# Mutating a helical minibinder against a DUF2384 domain

The starting design is a 63-residue helical minibinder that lies against a DUF2384 domain-containing protein from Bacteroidota. Every structure and binding outcome described here is computed, not measured.

Target sequence: MVIPDRIALVFSALKGVPATRFFEIAELTGYKREQLAEVFDTSLKTFQRYEREKKSLNPQDSEKVLKIMALFQTGESVFGTADSFRRWMDKPAYGLGNQIPFDLLHTSGGIDLVMDEVTRIEYGDLA

Starting binder sequence: QDDLAELKAAFRREFAAAYEDGGEREVYELFREVFRRYRDEDGGPDSPYVRLYRRAFVEFLAR

Co-folded model of the target and the binder:
Amino acid sequence: MVIPDRIALVFSALKGVPATRFFEIAELTGYKREQLAEVFDTSLKTFQRYEREKKSLNPQDSEKVLKIMALFQTGESVFGTADSFRRWMDKPAYGLGNQIPFDLLHTSGGIDLVMDEVTRIEYGDLA
Amino acid sequence: QDDLAELKAAFRREFAAAYEDGGEREVYELFREVFRRYRDEDGGPDSPYVRLYRRAFVEFLAR
């Protein structure tokens, strides 16, 4: 079954999101900008330049920003606070084969895997 | 309020005991069995009791 929010996310990513959204997710997540930038192919300096120039991110960075935002919105709801969710994100997670969830954010598919685990926790469908 | 906080603390102690028995695997096993039972009997994933149990679990994971 097609999930409607996936389609809307893809269309938004294809249009490009403003570069300021990277800095917004840094605030939302509580990660340092340098650390958060590590999971992107685009450097922090480039994000800063695009912000100054009021440019939009490329589709791949736009998609990742949107997915991280959605992930933290769901994670905050399930874990109570962004800080609590970040603590879980920073440690090996049994439900993800003992991978550190933050390390999975390097790829769009990795973000999806982390979201799937949070959703399994939410509904009690643990593997 | 006081009863709910004590109940959540009791849940967290059960997760801690499970962790001592078999690590995070045993914590996941305990949560899966008990959460599924509450969910099926207590009106779904949004019931107050189910939400409290889930909260205790995630607080343990994020400790």

The binder's second helix runs from the target's Y94 loop to its C-terminal tail, with binder Y28, F31 and F35 laid along the way. The third helix covers target I121, E122, F79 and W88, and the binder's chain ends beside target K91.

Each variant is compared with the reference, the best design up to that point. Mutations always refer to the binder.

## 1. R25→E

Binder R25, on the second helix, rests against target Y94. When it becomes glutamate, predicted binding deteriorates relative to the reference. E25 still touches Y94, so the contacts alone do not explain the loss, though arginine may suit an aromatic face better than a carboxylate does.

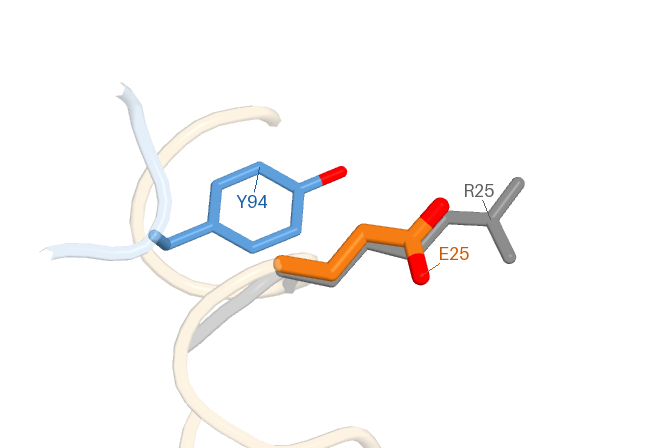
R25→E beside target Y94, with the old side chain gray, the new one orange and target residues blue. Throughout, dashed lines are the polar contacts of just the one model drawn; only those that persist from model to model count as bonds in the text.

## 2. R39→H

Binder R39, farther along the same helix, only grazes target Y123, G124 and D125. Histidine here seems not to matter for modelled binding, and the reference stays. H39 makes no lasting contact, while binder F31 picks up target G124. The arginine probably contributes little in this design.

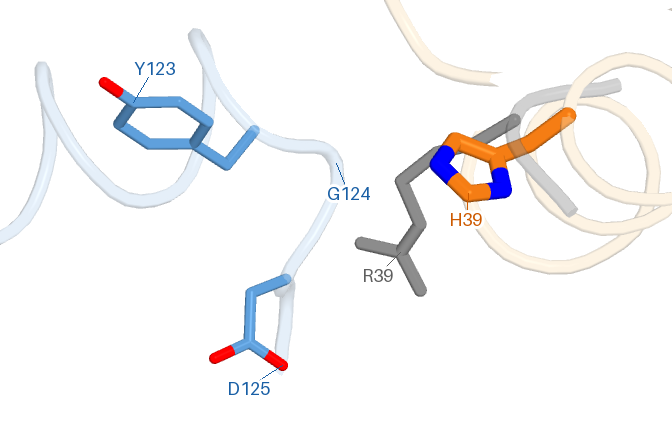
R39→H near target Y123, G124 and D125.

## 3. V58→T

Binder V58, on the third helix, packs against target F79. With threonine, the predicted affinity rises, and this variant becomes the reference. T58 touches both V78 and F79, and binder R55 gains a hydrogen bond to the backbone of target S77. Threonine keeps valine's branched shape but adds a hydroxyl, which may let the helix settle more snugly near exposed backbone.

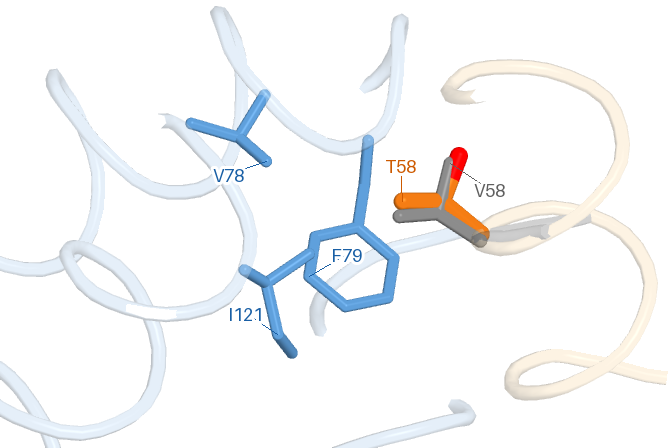
V58→T with target V78, F79 and I121.

## 4. Y28→F/R39→A/L61→F

Binder Y28 packs against target Y94, G95 and L126 and hydrogen-bonds to E117. In the current reference, binder R39 bonds to the backbone of target Y123 and forms a salt bridge with D125. Binder L61 lies on target W88, with a backbone hydrogen bond to K91.

Together, the three mutations are predicted to weaken binding greatly, and they are discarded. The variant cannot be placed reliably on the target. Lost polar bonds or crowding by F61 could be responsible, but their effects cannot be separated.

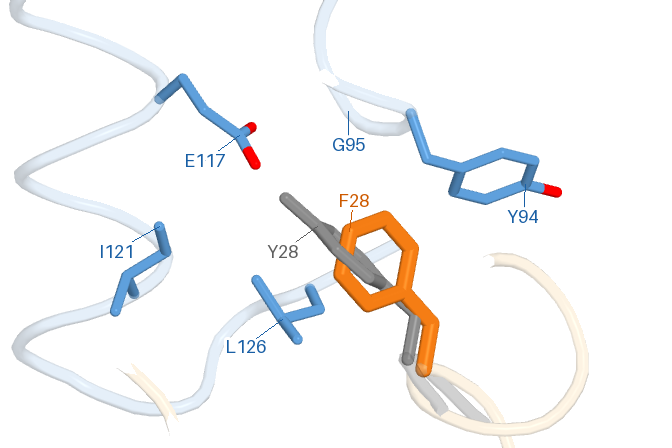
Y28→F, with the variant laid onto the earlier design's pose, near target Y94, G95, E117, I121 and L126.

## 5. F35→K

Binder F35 covers target Y123 and G124. With lysine in its place, computed binding deteriorates sharply. K35 still touches G124 and hydrogen-bonds to the Y123 backbone, but no longer packs against that tyrosine. A flexible, charged chain is apparently a poor substitute for a broad ring.

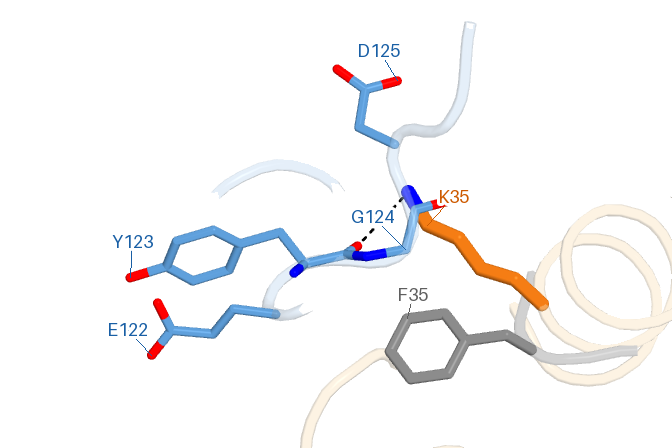
F35→K with target E122, Y123, G124 and D125.

## 6. A62→I

Binder A62, at the end of the third helix, touches target F79 and S84 and makes a backbone hydrogen bond to R87. Isoleucine seems to make no difference to predicted binding and is not kept. I62 retains those contacts and adds packing on R87 and W88, but binder T58 loses target V78. The gains and losses may cancel.

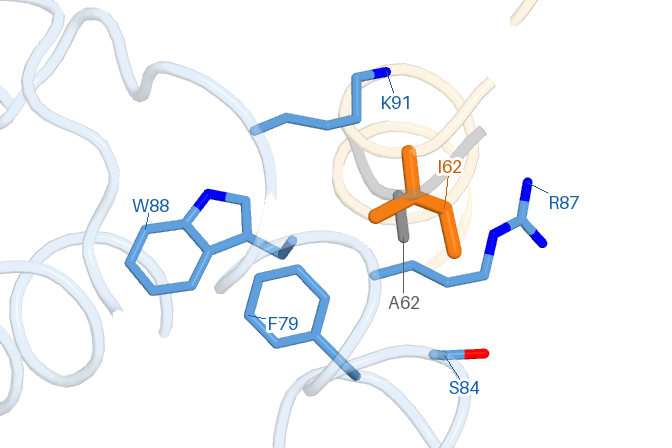
A62→I among target F79, S84, R87, W88 and K91.

## 7. R54→E

Binder R54, on the third helix, lies along target E122 and hydrogen-bonds to its backbone. With glutamate, the predicted affinity falls steeply. E54 still touches E122, but the hydrogen bond disappears, as does the one from binder R55 to target S77. Replacing a donor with an acid, next to another acid, is the likely cause.

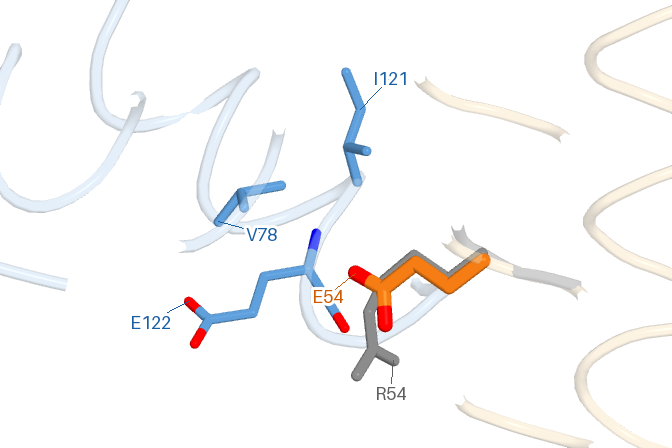
R54→E with target V78, I121 and E122.

## 8. L61→K

Binder L61 sets its nonpolar side chain against target W88. Lysine here is predicted to weaken binding severely, and no trustworthy bound arrangement emerges. The mutation would push a charge into a hydrophobic patch close to target K91, which probably costs too much.

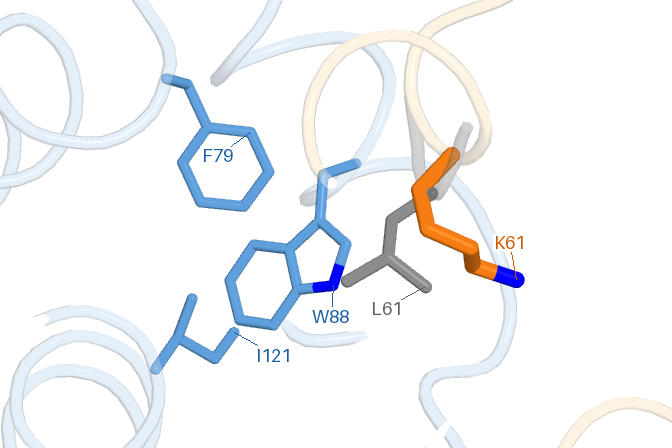
L61→K, with the variant laid onto the earlier design's pose, near target F79, W88 and I121.

## 9. A62→M

Methionine replaces the small binder A62 beside target F79, S84 and R87. Relative to the reference, modelled binding deteriorates markedly. M62 reaches W88 but loses the backbone hydrogen bond to R87 that isoleucine preserved. Elsewhere, binder T58 leaves target V78 and binder P45 meets target Y123. The longer side chain may be shifting the binder on its site.

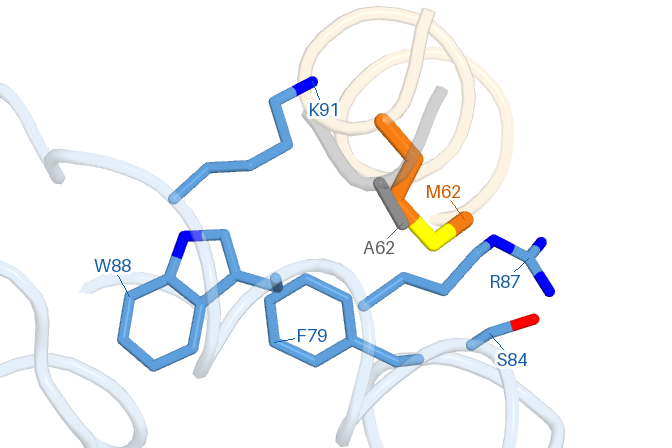
A62→M among target F79, S84, R87, W88 and K91.

## 10. R54→N

Binder R54, the partner of target E122, now becomes a short, neutral asparagine. This seems to hurt predicted binding, though less than glutamate does. N54 bonds to the backbone of target I121 instead, and binder R55 again loses target S77. Avoiding a negative charge is evidently not enough, and arginine's reach may matter too.

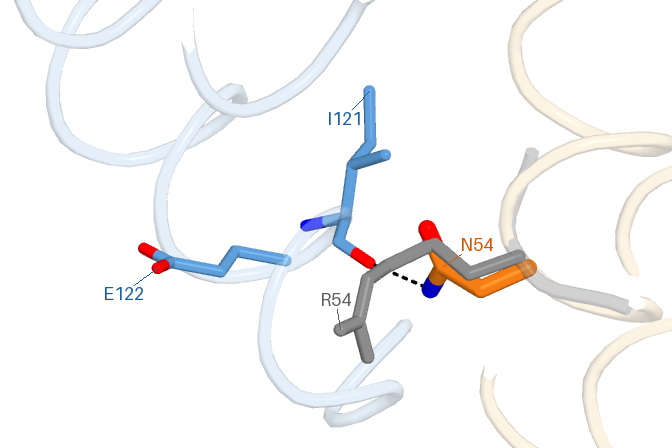
R54→N with target I121 and E122.

## 11. A62→Q

Glutamine takes the place of binder A62, which touches target F79 and S84. The computed affinity falls a long way. Q62 packs against S84, R87 and W88 and hydrogen-bonds to R87, but gives up F79. Taken with methionine, this suggests that the site accepts compact side chains more readily than long ones, polar or not.

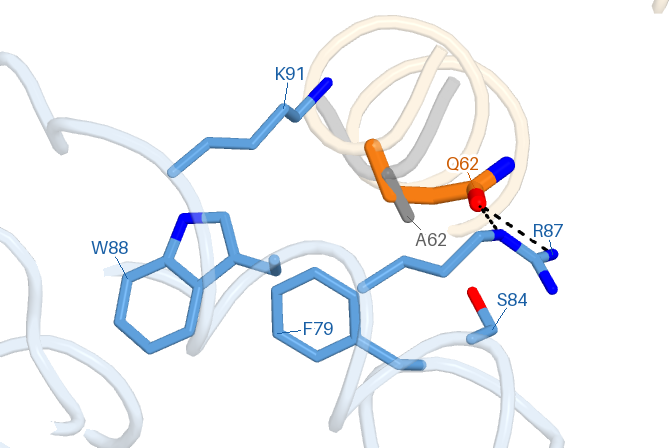
A62→Q among target F79, S84, R87, W88 and K91.

## 12. F31→Y

Binder F31, on the second helix, packs against target L126. Tyrosine is predicted to strengthen binding, and the variant becomes the reference. Y31 keeps L126, packs against I121 and hydrogen-bonds to the I121 backbone, while binder F35 gains target E122. The added hydroxyl probably helps because it finds a partner without disturbing the ring's packing.

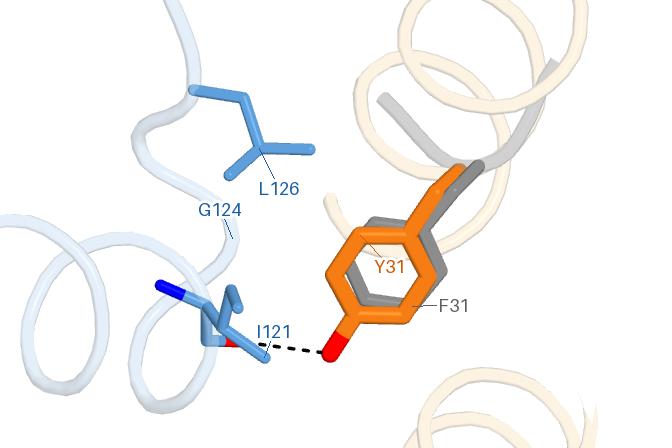
F31→Y with target I121, G124 and L126.

## 13. R25→S/Y28→K/R32→Y

Binder R25 touches target Y94, and binder Y28 spans target Y94, G95, E117 and L126. Binder R32 only brushes the target's tail in this reference. With all three mutated, predicted binding deteriorates heavily.

S25 stays on Y94, and Y32 finds target R120, I121, G124 and D125, but K28 retains only Y94. Binder L61 gains target F79, while binder Y31 and F57 both lose target L126. The collapse of aromatic packing around L126 is a plausible cause, although no single mutation can be blamed.

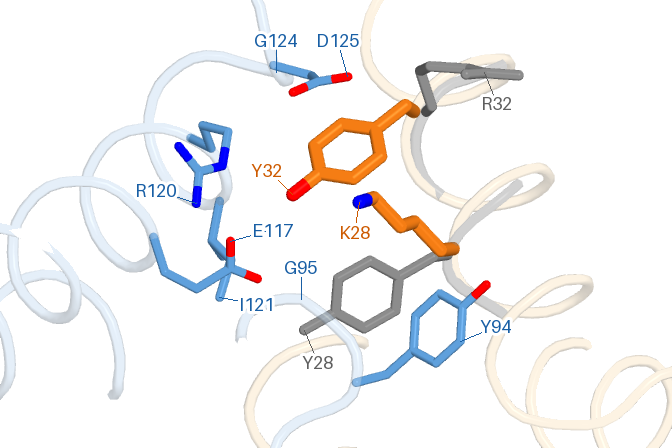
Y28→K and R32→Y with target Y94, G95, E117, R120, I121, G124 and D125.

## 14. L52→I

Binder L52 belongs to the third helix but has no persistent contact with the target. Isoleucine appears not to affect computed binding, and the reference is retained. I52 also stays clear of the target, and binder F35 loses target E122 without evident cost. The result fits a conservative swap away from the interface.

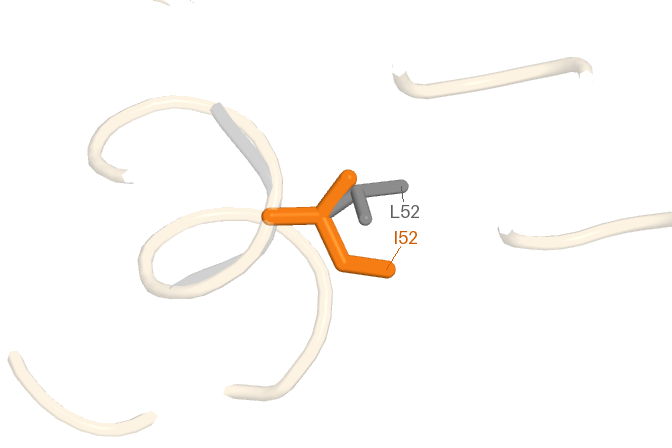
L52→I, with no target residue close enough to be drawn.

## 15. R63→Q

The binder's terminal R63 makes a backbone hydrogen bond to target K91, bringing like charges close together. With glutamine, the predicted affinity stays about where it was, so the mutation is not adopted here. Q63 keeps the bond and removes the charge pairing. The repulsion was probably mild, since a terminal side chain can turn toward solvent.

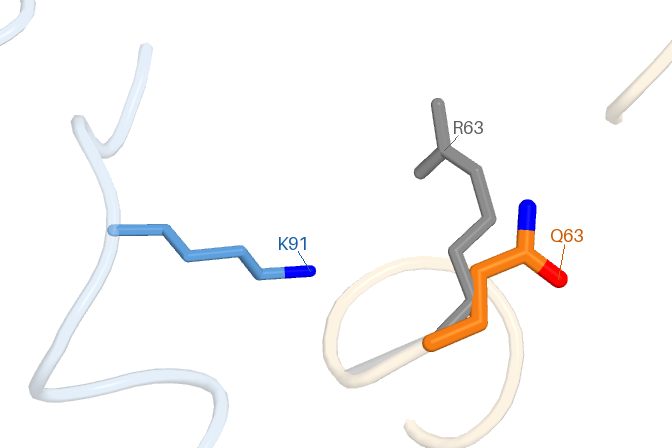
R63→Q beside target K91.

## 16. E24→M/R25→E/R63→Q

Binder E24 and R25 both rest on target Y94, and binder R63 lies beside target K91. The combination is predicted to strengthen binding, and all three mutations enter the reference.

M24 packs against Y94, E25 now barely reaches it, and Q63 keeps its backbone bond. Binder L61 also gains target F79. Methionine may offer the tyrosine a better nonpolar surface, and moving the acid from position 24 to 25 may help as well. Singly, R25→E scored poorly in an earlier background and R63→Q was neutral, but E24→M is never tested alone, so the credit belongs to the set.

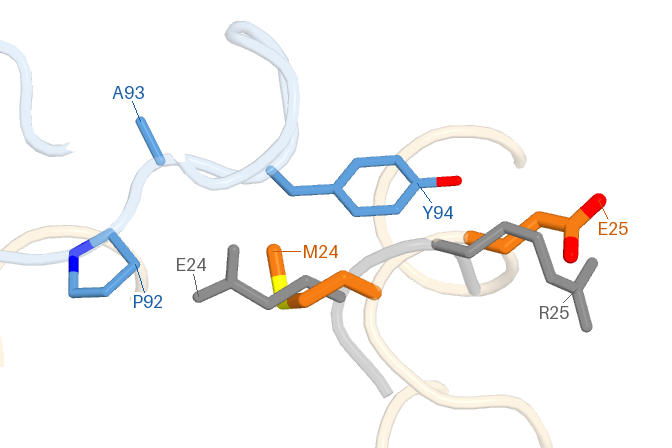
E24→M and R25→E with target P92, A93 and Y94.

## 17. P45→V

Binder P45, in the loop before the third helix, makes glancing contact with target Y123. With valine, modelled binding is essentially unchanged, and the reference stands. V45 does pack against Y123, but this peripheral contact may only offset the loss of proline's rigidity.

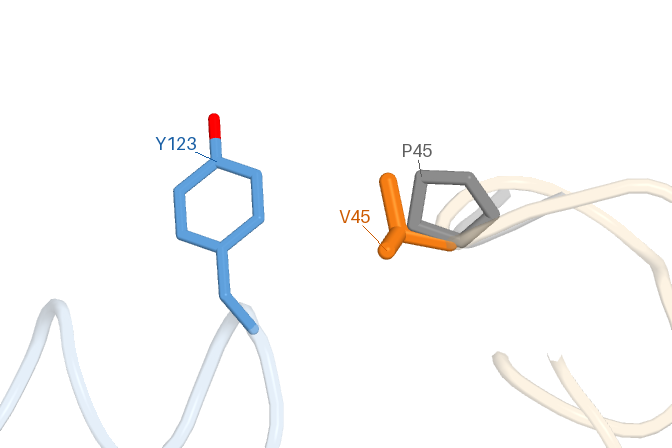
P45→V beside target Y123.

## 18. R54→K

Lysine keeps the positive charge of binder R54, which packs on target E122 and bonds to its backbone. The mutation seems to hurt predicted binding and is dropped. K54 only skims target V78 and E122, and the hydrogen bond is gone. Since glutamate and asparagine also lose that bond, arginine's length and guanidinium group probably matter beyond its charge.

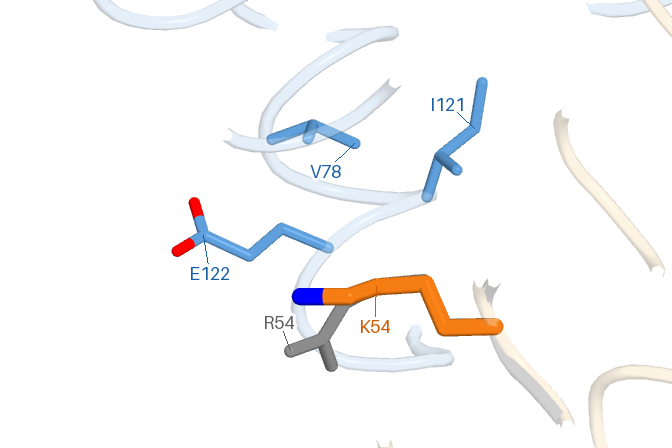
R54→K with target V78, I121 and E122.

## 19. D42→S

Binder D42, at the end of the second helix, does not steadily touch the target. With serine, the computed affinity holds level, and the reference is unchanged. S42 makes no stable contact either, consistent with a position outside the binding surface.

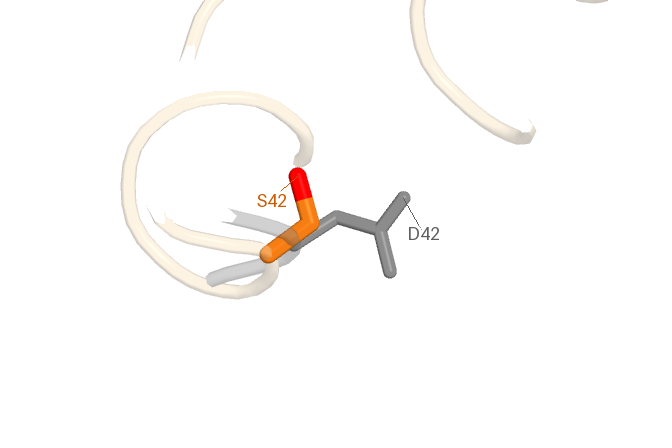
D42→S, with no target residue close enough to be drawn.

## The resulting design

The best design is variant 16, which carries E24→M/R25→E/F31→Y/V58→T/R63→Q. It is predicted to bind far better than the starting design, and its interface is modelled with confidence.

Final binder sequence: QDDLAELKAAFRREFAAAYEDGGMEEVYELYREVFRRYRDEDGGPDSPYVRLYRRAFTEFLAQ

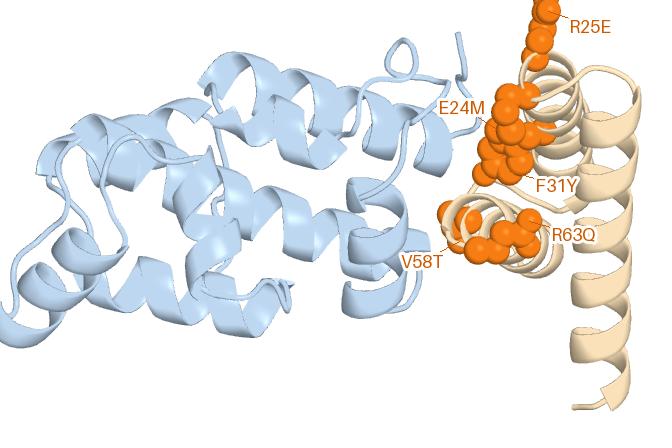
The whole final complex, with the target pale blue, the binder pale orange and the side chains that differ from the start as orange spheres.

## What this target wants from a binder

The predictions favor aromatic side chains around the target's C-terminal segment. Binder Y28, Y31 and F57 gather around target L126, and binder F35 covers target Y123 and G124. Tyrosine suits position 31, where it bonds to the target's I121 backbone. Y28 likewise finds target E117 and G95, although it is mutated only in combinations.

On the third helix, the predictions favor arginine at 54 for target E122, and threonine at 58 against target V78 and F79, with binder R55 reaching the target's S77 backbone. Leucine suits position 61 beside target F79 and W88, and position 62 takes alanine or isoleucine. Methionine at 24, against target Y94, is favored in company with binder E25 and Q63.

The substitutions to avoid, by the same predictions, are lysine at 35 or 61, methionine or glutamine at 62, and glutamate, asparagine or even lysine at 54. The single mutations tried at binder positions 39, 42, 45, 52 and 63 change little. Extra contacts do not in themselves improve predicted binding, and the gains come where existing packing is preserved and extended.